Mutating a nanobody against a cytochrome b5 domain

The target was a cytochrome b5 domain-containing protein from a Myxococcales bacterium.

Target sequence: MGLLDKIVQNTKFVAKAVRAATRERVQPAPREPLPKGEARDYTADELRGYDGSDKTRPVLLAIEGRVFDVTHGRSFYGKGGPYEMFAGRECAVALAKMSFDEADVHGDTSVLDDFERGKLNDWLETFEGKYVELGKLVS

Starting nanobody, numbered sequentially along the chain: DVQLVESGGGLVQPGGSLRLSCAASESLAEDEAMAWYRQGPGEQRELVAVIESESLILYADSVKGRFTISRDNAKNMVYLLMSNLRPEDTAVYYCNRGGSEPWGQGTQVTVSS

Structure prediction before any mutation:
Amino acid sequence: MGLLDKIVQNTKFVAKAVRAATRERVQPAPREPLPKGEARDYTADELRGYDGSDKTRPVLLAIEGRVFDVTHGRSFYGKGGPYEMFAGRECAVALAKMSFDEADVHGDTSVLDDFERGKLNDWLETFEGKYVELGKLVS
Amino acid sequence: DVQLVESGGGLVQPGGSLRLSCAASESLAEDEAMAWYRQGPGEQRELVAVIESESLILYADSVKGRFTISRDNAKNMVYLLMSNLRPEDTAVYYCNRGGSEPWGQGTQVTVSS
């Protein structure tokens, strides 16, 4: 049973598995949970380490200095996703401008007009409904 | 889990229009973002448009002002209306829920005189 090496690693899950009288069956292994971001403040340097390139780490980004755990949205924010350029970065201006331009991936929101500010607010409402906020982006 | 099928491609002259369709096998959540990609001959697959909601829609610079993404949740459909087509828009077009496997077969768009 060489293939049972992976099953042996999972036997802790079924350690209470019953005998013939109370049993049943071999339980499937629990799936590895998605990595979670820690609830704390992050520096910009730390944030860059959560850019989705390492699948064992969470994917994080910041909007107006608010750090969100977007790991559940890895299909969008991870490598190959349409928003991959925002992962690990402050991206308020790019979201406000509805832009994929690298030059817009930053947080200087003083340049936004009223329409763009409205879009940023719409994005923040979306993030607040979909993702966990972990802390603040600090320098 | 949700299957997406692209259709509506074809041969069209420069300046022409096409509407691509993406049919979902199950209802999509209204807040679930959907995207169109394309892959030209010998090129990497590239993003064309994303619809997060009716008020949050993003386009690649190369198609802004010419392409319109939309969705009809009652019909489980996502659309891409392409107008003022150029030869460089020639590609296989794919819809996807975020740039990850699996990809559908896509639909071929060819812009040639």
């Amino acid at each position: 049973m060489g293939l049972l090496d992976k099953i042996v690693q999972n036997t802790k899950f079924v350690a209470k598995a019953v005998r013939a009288a109370t049993r049943e069956r071999v339980q499937p292994a629990p799936r590895e949970p998605l990595p979670k971001g820690e609830a704390r403040d992050y520096t910009a340097d730390e944030l860059r380490g959560y850019d989705g390139s390492d699948k064992t780490r969470p994917v994080l980004l910041a909007i107006e200095g608010r750090v969100f755990d977007v790991t559940h949205g890895r299909s969008f924010y991870g490598k190959g996703g349409p928003y991959e350029m925002f992962a690990g970065r402050e991206c308020a201006v790019a979201l406000a401008k509805m832009s994929f331009d690298e030059a817009d991936v930053h947080g200087d929101t003083s340049v936004l007009d009223d329409f763009e500010r409205g879009k940023l607010n719409d994005w923040l409402e979306t993030f607040e409904g979909k993702y966990v906020e972990l802390g603040k982006l600090v320098s | 889990d949700v299957q997406l099928v692209e259709s509506g491609g074809g041969l069209v002259q420069p300046g022409g229009s096409l509407r691509l369709s993406c049919a979902a096998s199950e209802s999509l959540a209204e807040d679930e973002a959907m995207a169109w990609y394309r892959q030209g001959p010998g090129e990497q697959r590239e993003l064309v448009a994303v619809i997060e909601s009716e008020s949050l829609i993003l386009y690649a610079d190369s198609v802004k002002g010419r392409f319109t993404i939309s969705r009809d949740n009652a019909k489980n459909m996502v659309y891409l209306l392409m107008s003022n087509l150029r030869p460089e828009d020639t590609a296989v077009y794919y819809c996807n829920r975020g740039g990850s496997e699996p990809w559908g077969q896509g639909t071929q768009v060819t812009v040639s005189s």

Every structure and outcome here was computed, so each verdict rests on a prediction and not an experiment.

Trial 1 made the binder mutations M34->I/G99->S. M34 in CDR1 had grazed target F76, and G99 in CDR3 had grazed target S75 and G80. The pair was computed to be favorable and became the baseline. I34 remained marginal, while S99 hydrogen-bonded to the backbone of target S75 through both its backbone and side chain. These bonds may have helped, but neither mutation was tested alone.

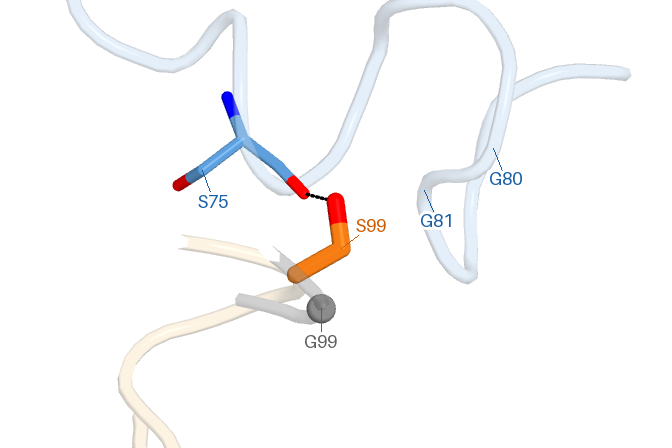
G99->S beside target S75, G80 and G81, with the old side chain gray, the new one orange and target residues blue. Here and below, any dashes link polar atoms that lie close in one sampled model; the text follows the consensus of the predictions, so the two can differ.

Trial 2 placed E30->Y at a CDR1 position without lasting target contact. The computed effect was neutral, and E30 stayed. Tyrosine found no partner either, which probably explains the indifference.

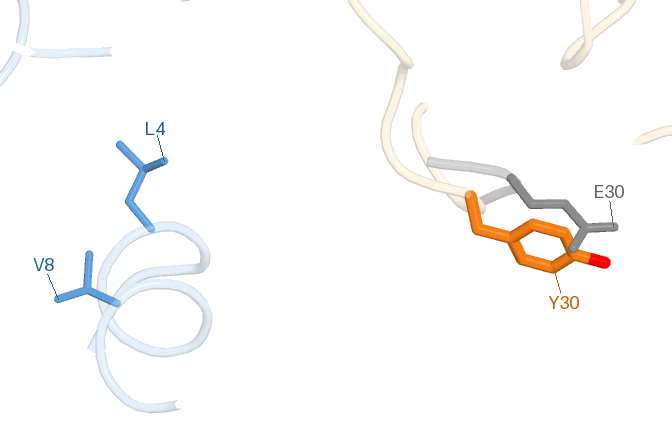
E30->Y with target L4 and V8.

In trial 3, A29->P replaced another CDR1 residue that did not engage the target. It was computed to be favorable and was carried forward. Proline made no stable contact itself, but the pose shifted: binder E32, A33 and S55 settled against target F76, Y83 and D122, respectively, while binder E52 lost some packing and R97 a hydrogen bond. Proline restricts the backbone and may have helped by shaping the loop.

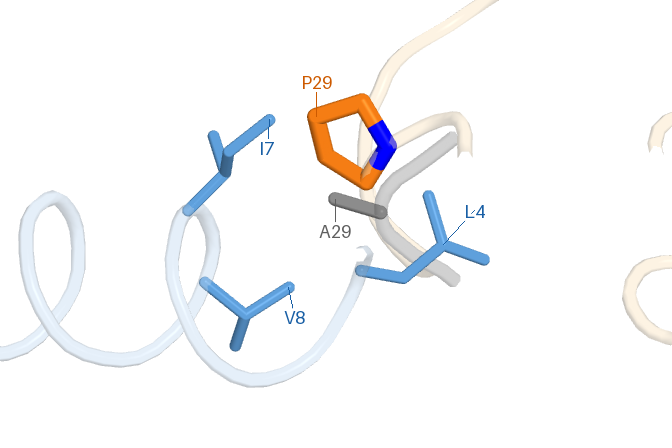
A29->P with target L4, I7 and V8.

Trial 4 tested E30->H/E32->W, where binder E30 had no regular partner and E32 rested against target F76. The combination was computed to be unfavorable and was dropped. Neither new residue held on to the target, and in the shifted pose binder A33 left target Y83. Losing the F76 contact may have mattered, though the mutations were not separated.

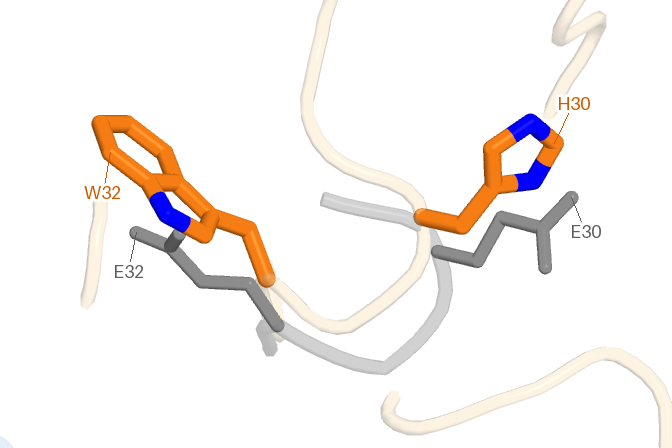
The binder mutations E30->H/E32->W.

Trial 5 introduced S27->E/L56->D. Binder S27 had no persistent contact, whereas L56 in CDR2 lay against target D122, W123 and T126. Computed to be strongly unfavorable, the pair was discarded. No reliable pose emerged. One plausible cause was swapping a hydrophobic side chain for a negative charge beside the target's acidic D122.

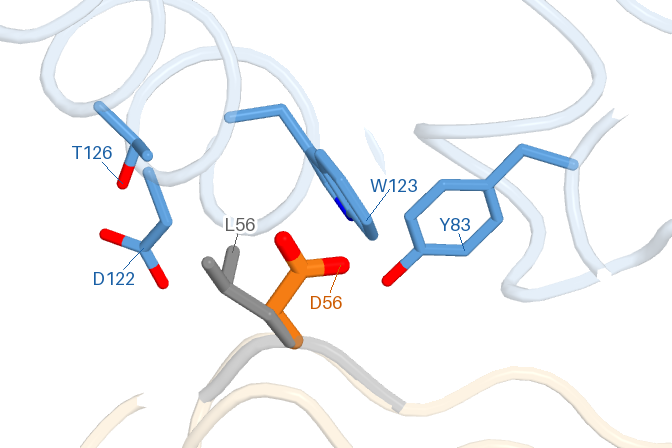
L56->D with target Y83, D122, W123 and T126.

Trial 6, L58->I, changed a CDR2 leucine nestled among target Y83, F86, M98, F100 and W123. This was computed to be unfavorable, so leucine stayed. Isoleucine kept the other partners but missed F86, and the pose moved. Branching nearer the backbone apparently suited this hydrophobic pocket less well.

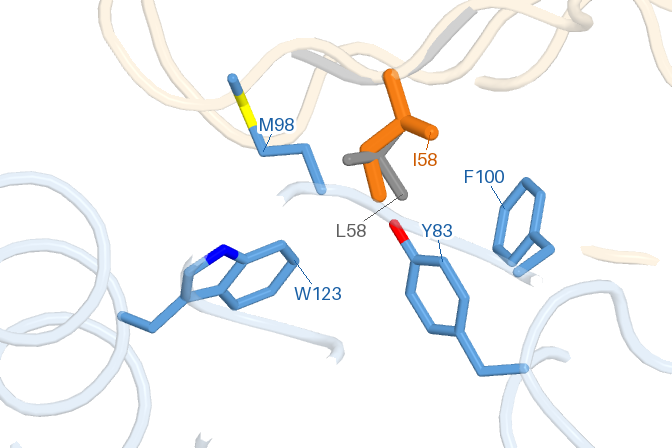
L58->I among target Y83, M98, F100 and W123.

Trial 7 restored two starting residues with P29->A/S99->G. Binder P29 had no firm contact, while S99 shared a backbone hydrogen bond with target S75 and leaned on G80. The reversion was computed to be strongly unfavorable and was not kept. Glycine only brushed the target, and the packing gained in trial 3 disappeared. Both mutations allow more backbone freedom, which may have loosened the loops.

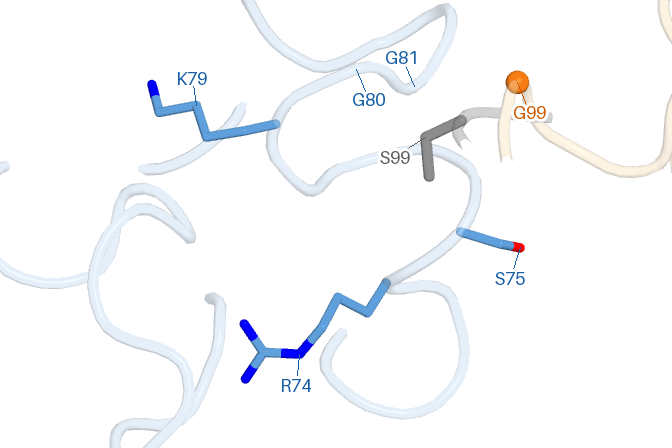
S99->G near target S75, G80 and G81.

In trial 8, D31->L altered a CDR1 residue whose backbone hydrogen-bonded to target K130. The mutation was computed to be unfavorable and was set aside. Leucine kept that bond and added packing against K130, but the binder took a different pose. Aspartate's negative charge may have suited the nearby lysine, although no salt bridge had been modelled between them.

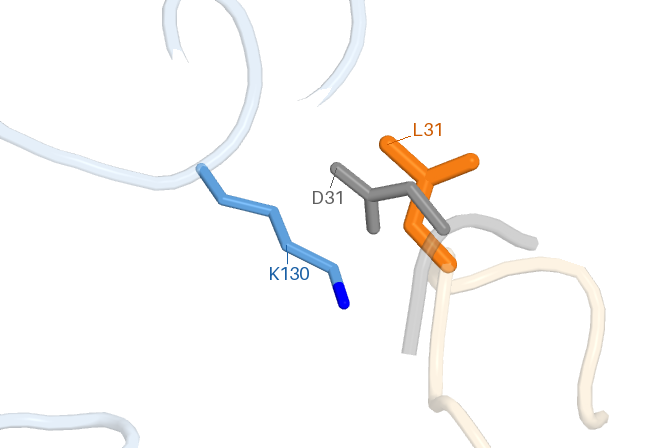
D31->L beside target K130.

Trial 9 tried Y59->F at a CDR2 residue hydrogen-bonded, backbone to backbone, with target M98. It was computed to be neutral, leaving the baseline unchanged. Despite a shift in pose, phenylalanine kept the bond, which did not involve the tyrosine hydroxyl.

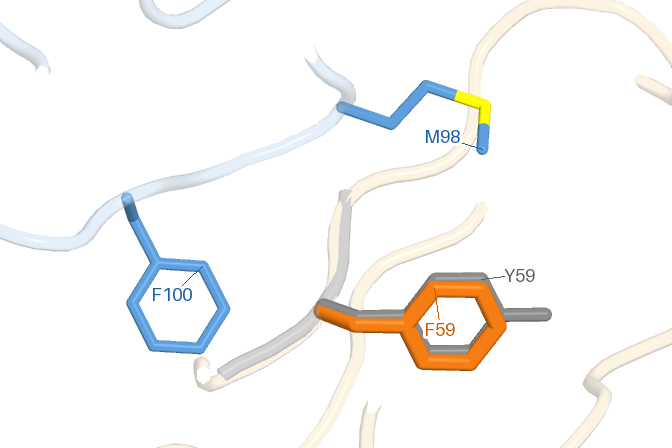
Y59->F with target M98 and F100.

Trial 10 combined P29->I/D31->F, replacing the binder's noncontacting proline and the aspartate bonded to target K130. The pair was computed to be strongly unfavorable and was rejected. I29 found no partner, F31 merely skimmed K130, and the packing acquired in trial 3 was lost. Altered loop shape and the missing hydrogen bond could both have contributed.

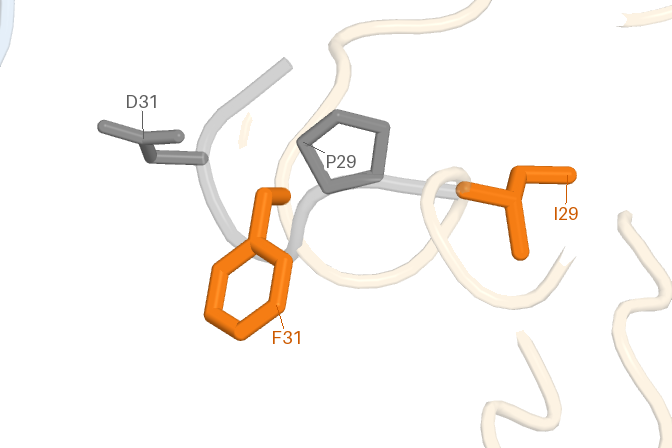
The binder mutations P29->I/D31->F.

Trial 11 applied A33->P to a CDR1 alanine touching target F76 and Y83. The change was computed to be favorable and entered the baseline. Proline retained both partners and also reached target P82. Its compact nonpolar ring probably filled out this aromatic patch while steadying the loop.

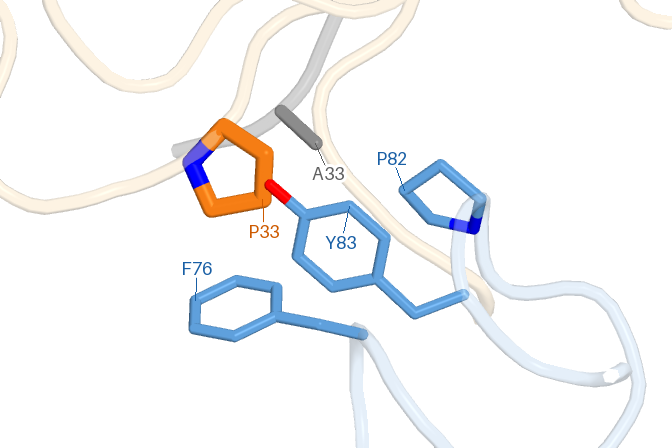
A33->P with target F76, P82 and Y83.

Trial 12 made L58->K, at a binder leucine now contacting target Y83, F86, L95, M98, F100 and W123. Lysine was computed to be strongly unfavorable and was not adopted. The binder could not be placed with confidence, plausibly because burying a charge among hydrophobic residues is costly.

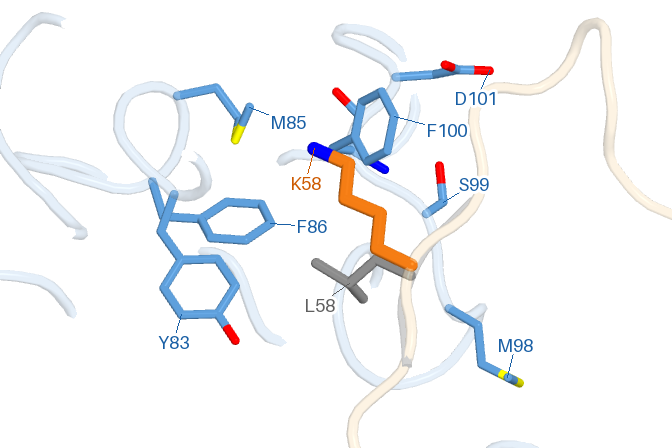
L58->K with target Y83, F86, M98 and F100.

In trial 13, E52->W replaced a CDR2 glutamate that hydrogen-bonded to target Y83 and formed a salt bridge with target K130. The computed effect was strongly unfavorable, and glutamate remained. The variant's pose was uncertain, but tryptophan cannot form that salt bridge and may have been too bulky.

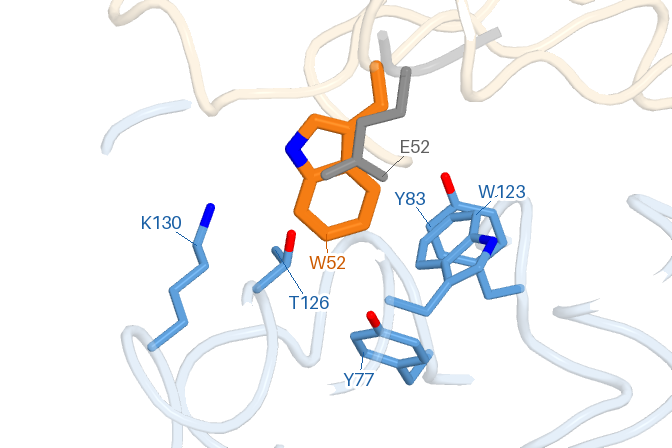
E52->W with target Y83, W123 and K130.

Trial 14 tested L58->F on the binder leucine in the target's hydrophobic pocket. It was computed to be strongly unfavorable and was dropped. Phenylalanine still touched most of the pocket, trading target L95 for S99, but binder E32 lost target F76, and binder P33 lost target P82 and Y83. The larger ring seems to have fitted at the expense of CDR1 packing.

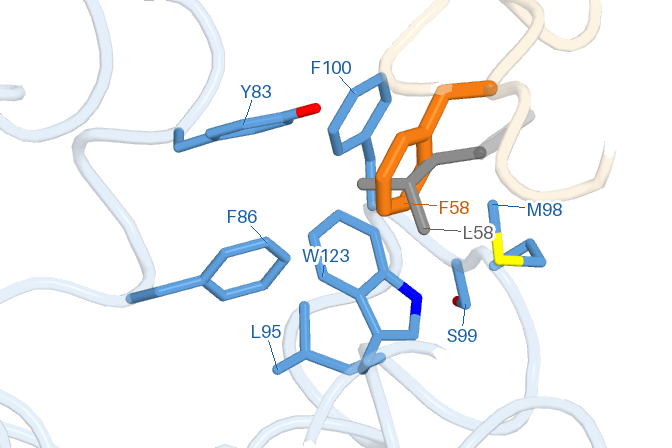
L58->F among target Y83, F86, L95, M98, F100 and W123.

Trial 15, P33->Y/L58->Y, changed both the binder proline resting on target F76, P82 and Y83 and the pocket leucine. Together they were computed to be strongly unfavorable, and the baseline stood. No dependable pose was predicted, so crowding by either large ring is only a possible explanation.

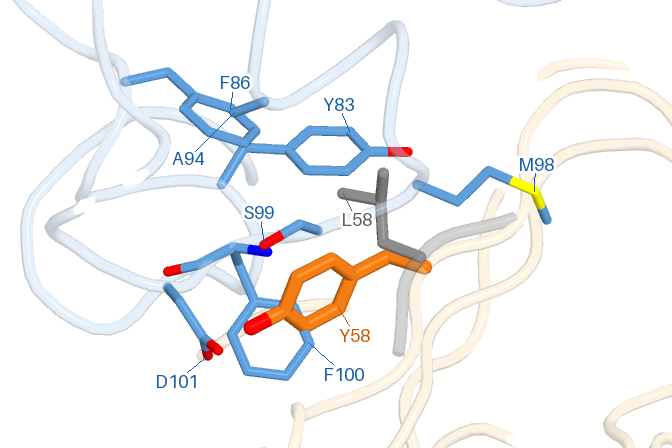
L58->Y with target Y83, F86, M98 and F100.

Trial 16 revisited the same binder residues, with the same prior contacts, as P33->V/L58->N. This pair was computed to be strongly unfavorable and was discarded. V33 missed target P82. N58 hydrogen-bonded to the backbone of target S99 but lost F86, L95 and W123, and the shifted pose broke hydrogen bonds from binder D31 and E52. The new polar bond apparently could not offset these losses.

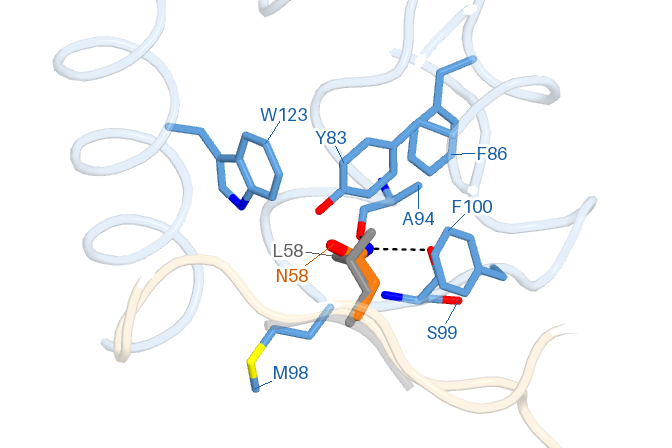
L58->N with target Y83, M98, S99 and F100.

Trial 17 introduced D31->T where the binder backbone bonded to target K130. Threonine was computed to be strongly unfavorable, so aspartate stayed. The bond survived and others appeared elsewhere, but binder E32 and P33 lost packing on the target's F76, P82 and Y83 patch. As with leucine, removing aspartate may have disturbed how CDR1 sat.

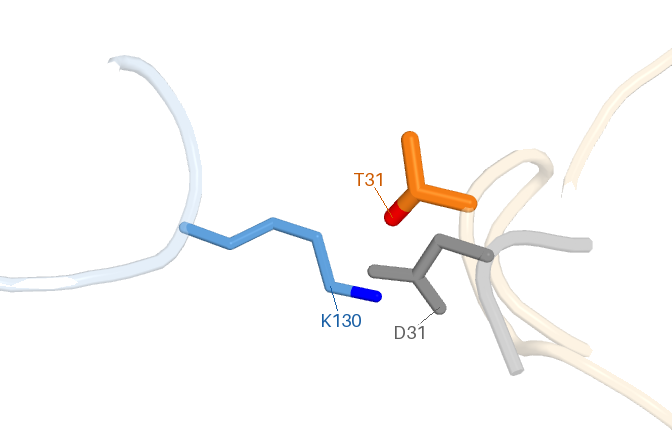
D31->T beside target K130.

Trial 18 made S99->A at the binder serine that touched target G80 and shared a backbone hydrogen bond with target S75. The mutation was computed to be neutral, and serine was retained. Alanine preserved both contacts and also rested against S75, suggesting that the hydroxyl was dispensable.

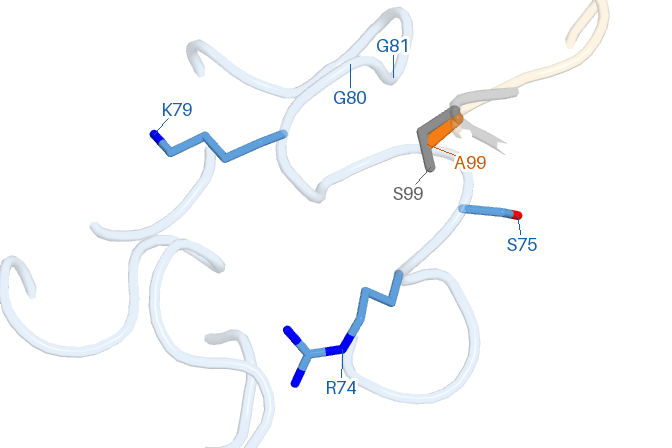
S99->A near target S75, G80 and G81.

The best design was the baseline from trial 11, carrying A29->P/A33->P/M34->I/G99->S. It was computed to be strongly favorable relative to the start, with a confidently predicted interface.

Final sequence: DVQLVESGGGLVQPGGSLRLSCAASESLPEDEPIAWYRQGPGEQRELVAVIESESLILYADSVKGRFTISRDNAKNMVYLLMSNLRPEDTAVYYCNRGSSEPWGQGTQVTVSS

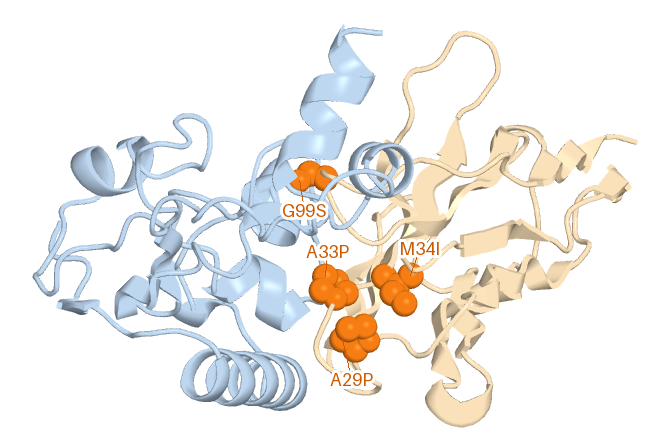
The final complex, with the target pale blue, the binder pale orange and side chains that differ from the start as orange spheres.

Against this target, the predictions favor a closely fitted CDR2. Binder position 58 needs leucine for the pocket of target Y83, F86, L95, M98, F100 and W123, where even isoleucine fell short. Binder E52 supplies an acidic partner for target Y83 and K130, and a hydrophobic L56 appears suited to target W123, though it was changed only in a pair.

In CDR1, the predictions favor proline at 29, aspartate at 31 and proline at 33, the last lying against target F76, P82 and Y83. At binder position 99, serine or alanine supports the backbone bond to target S75, while positions 30 and 59 each tolerated a substitution without gain. The changes to avoid are charged or aromatic residues at 58, tryptophan at 52, replacement of D31 and probably an acid at 56, along with mutations that pull CDR1 off its aromatic patch.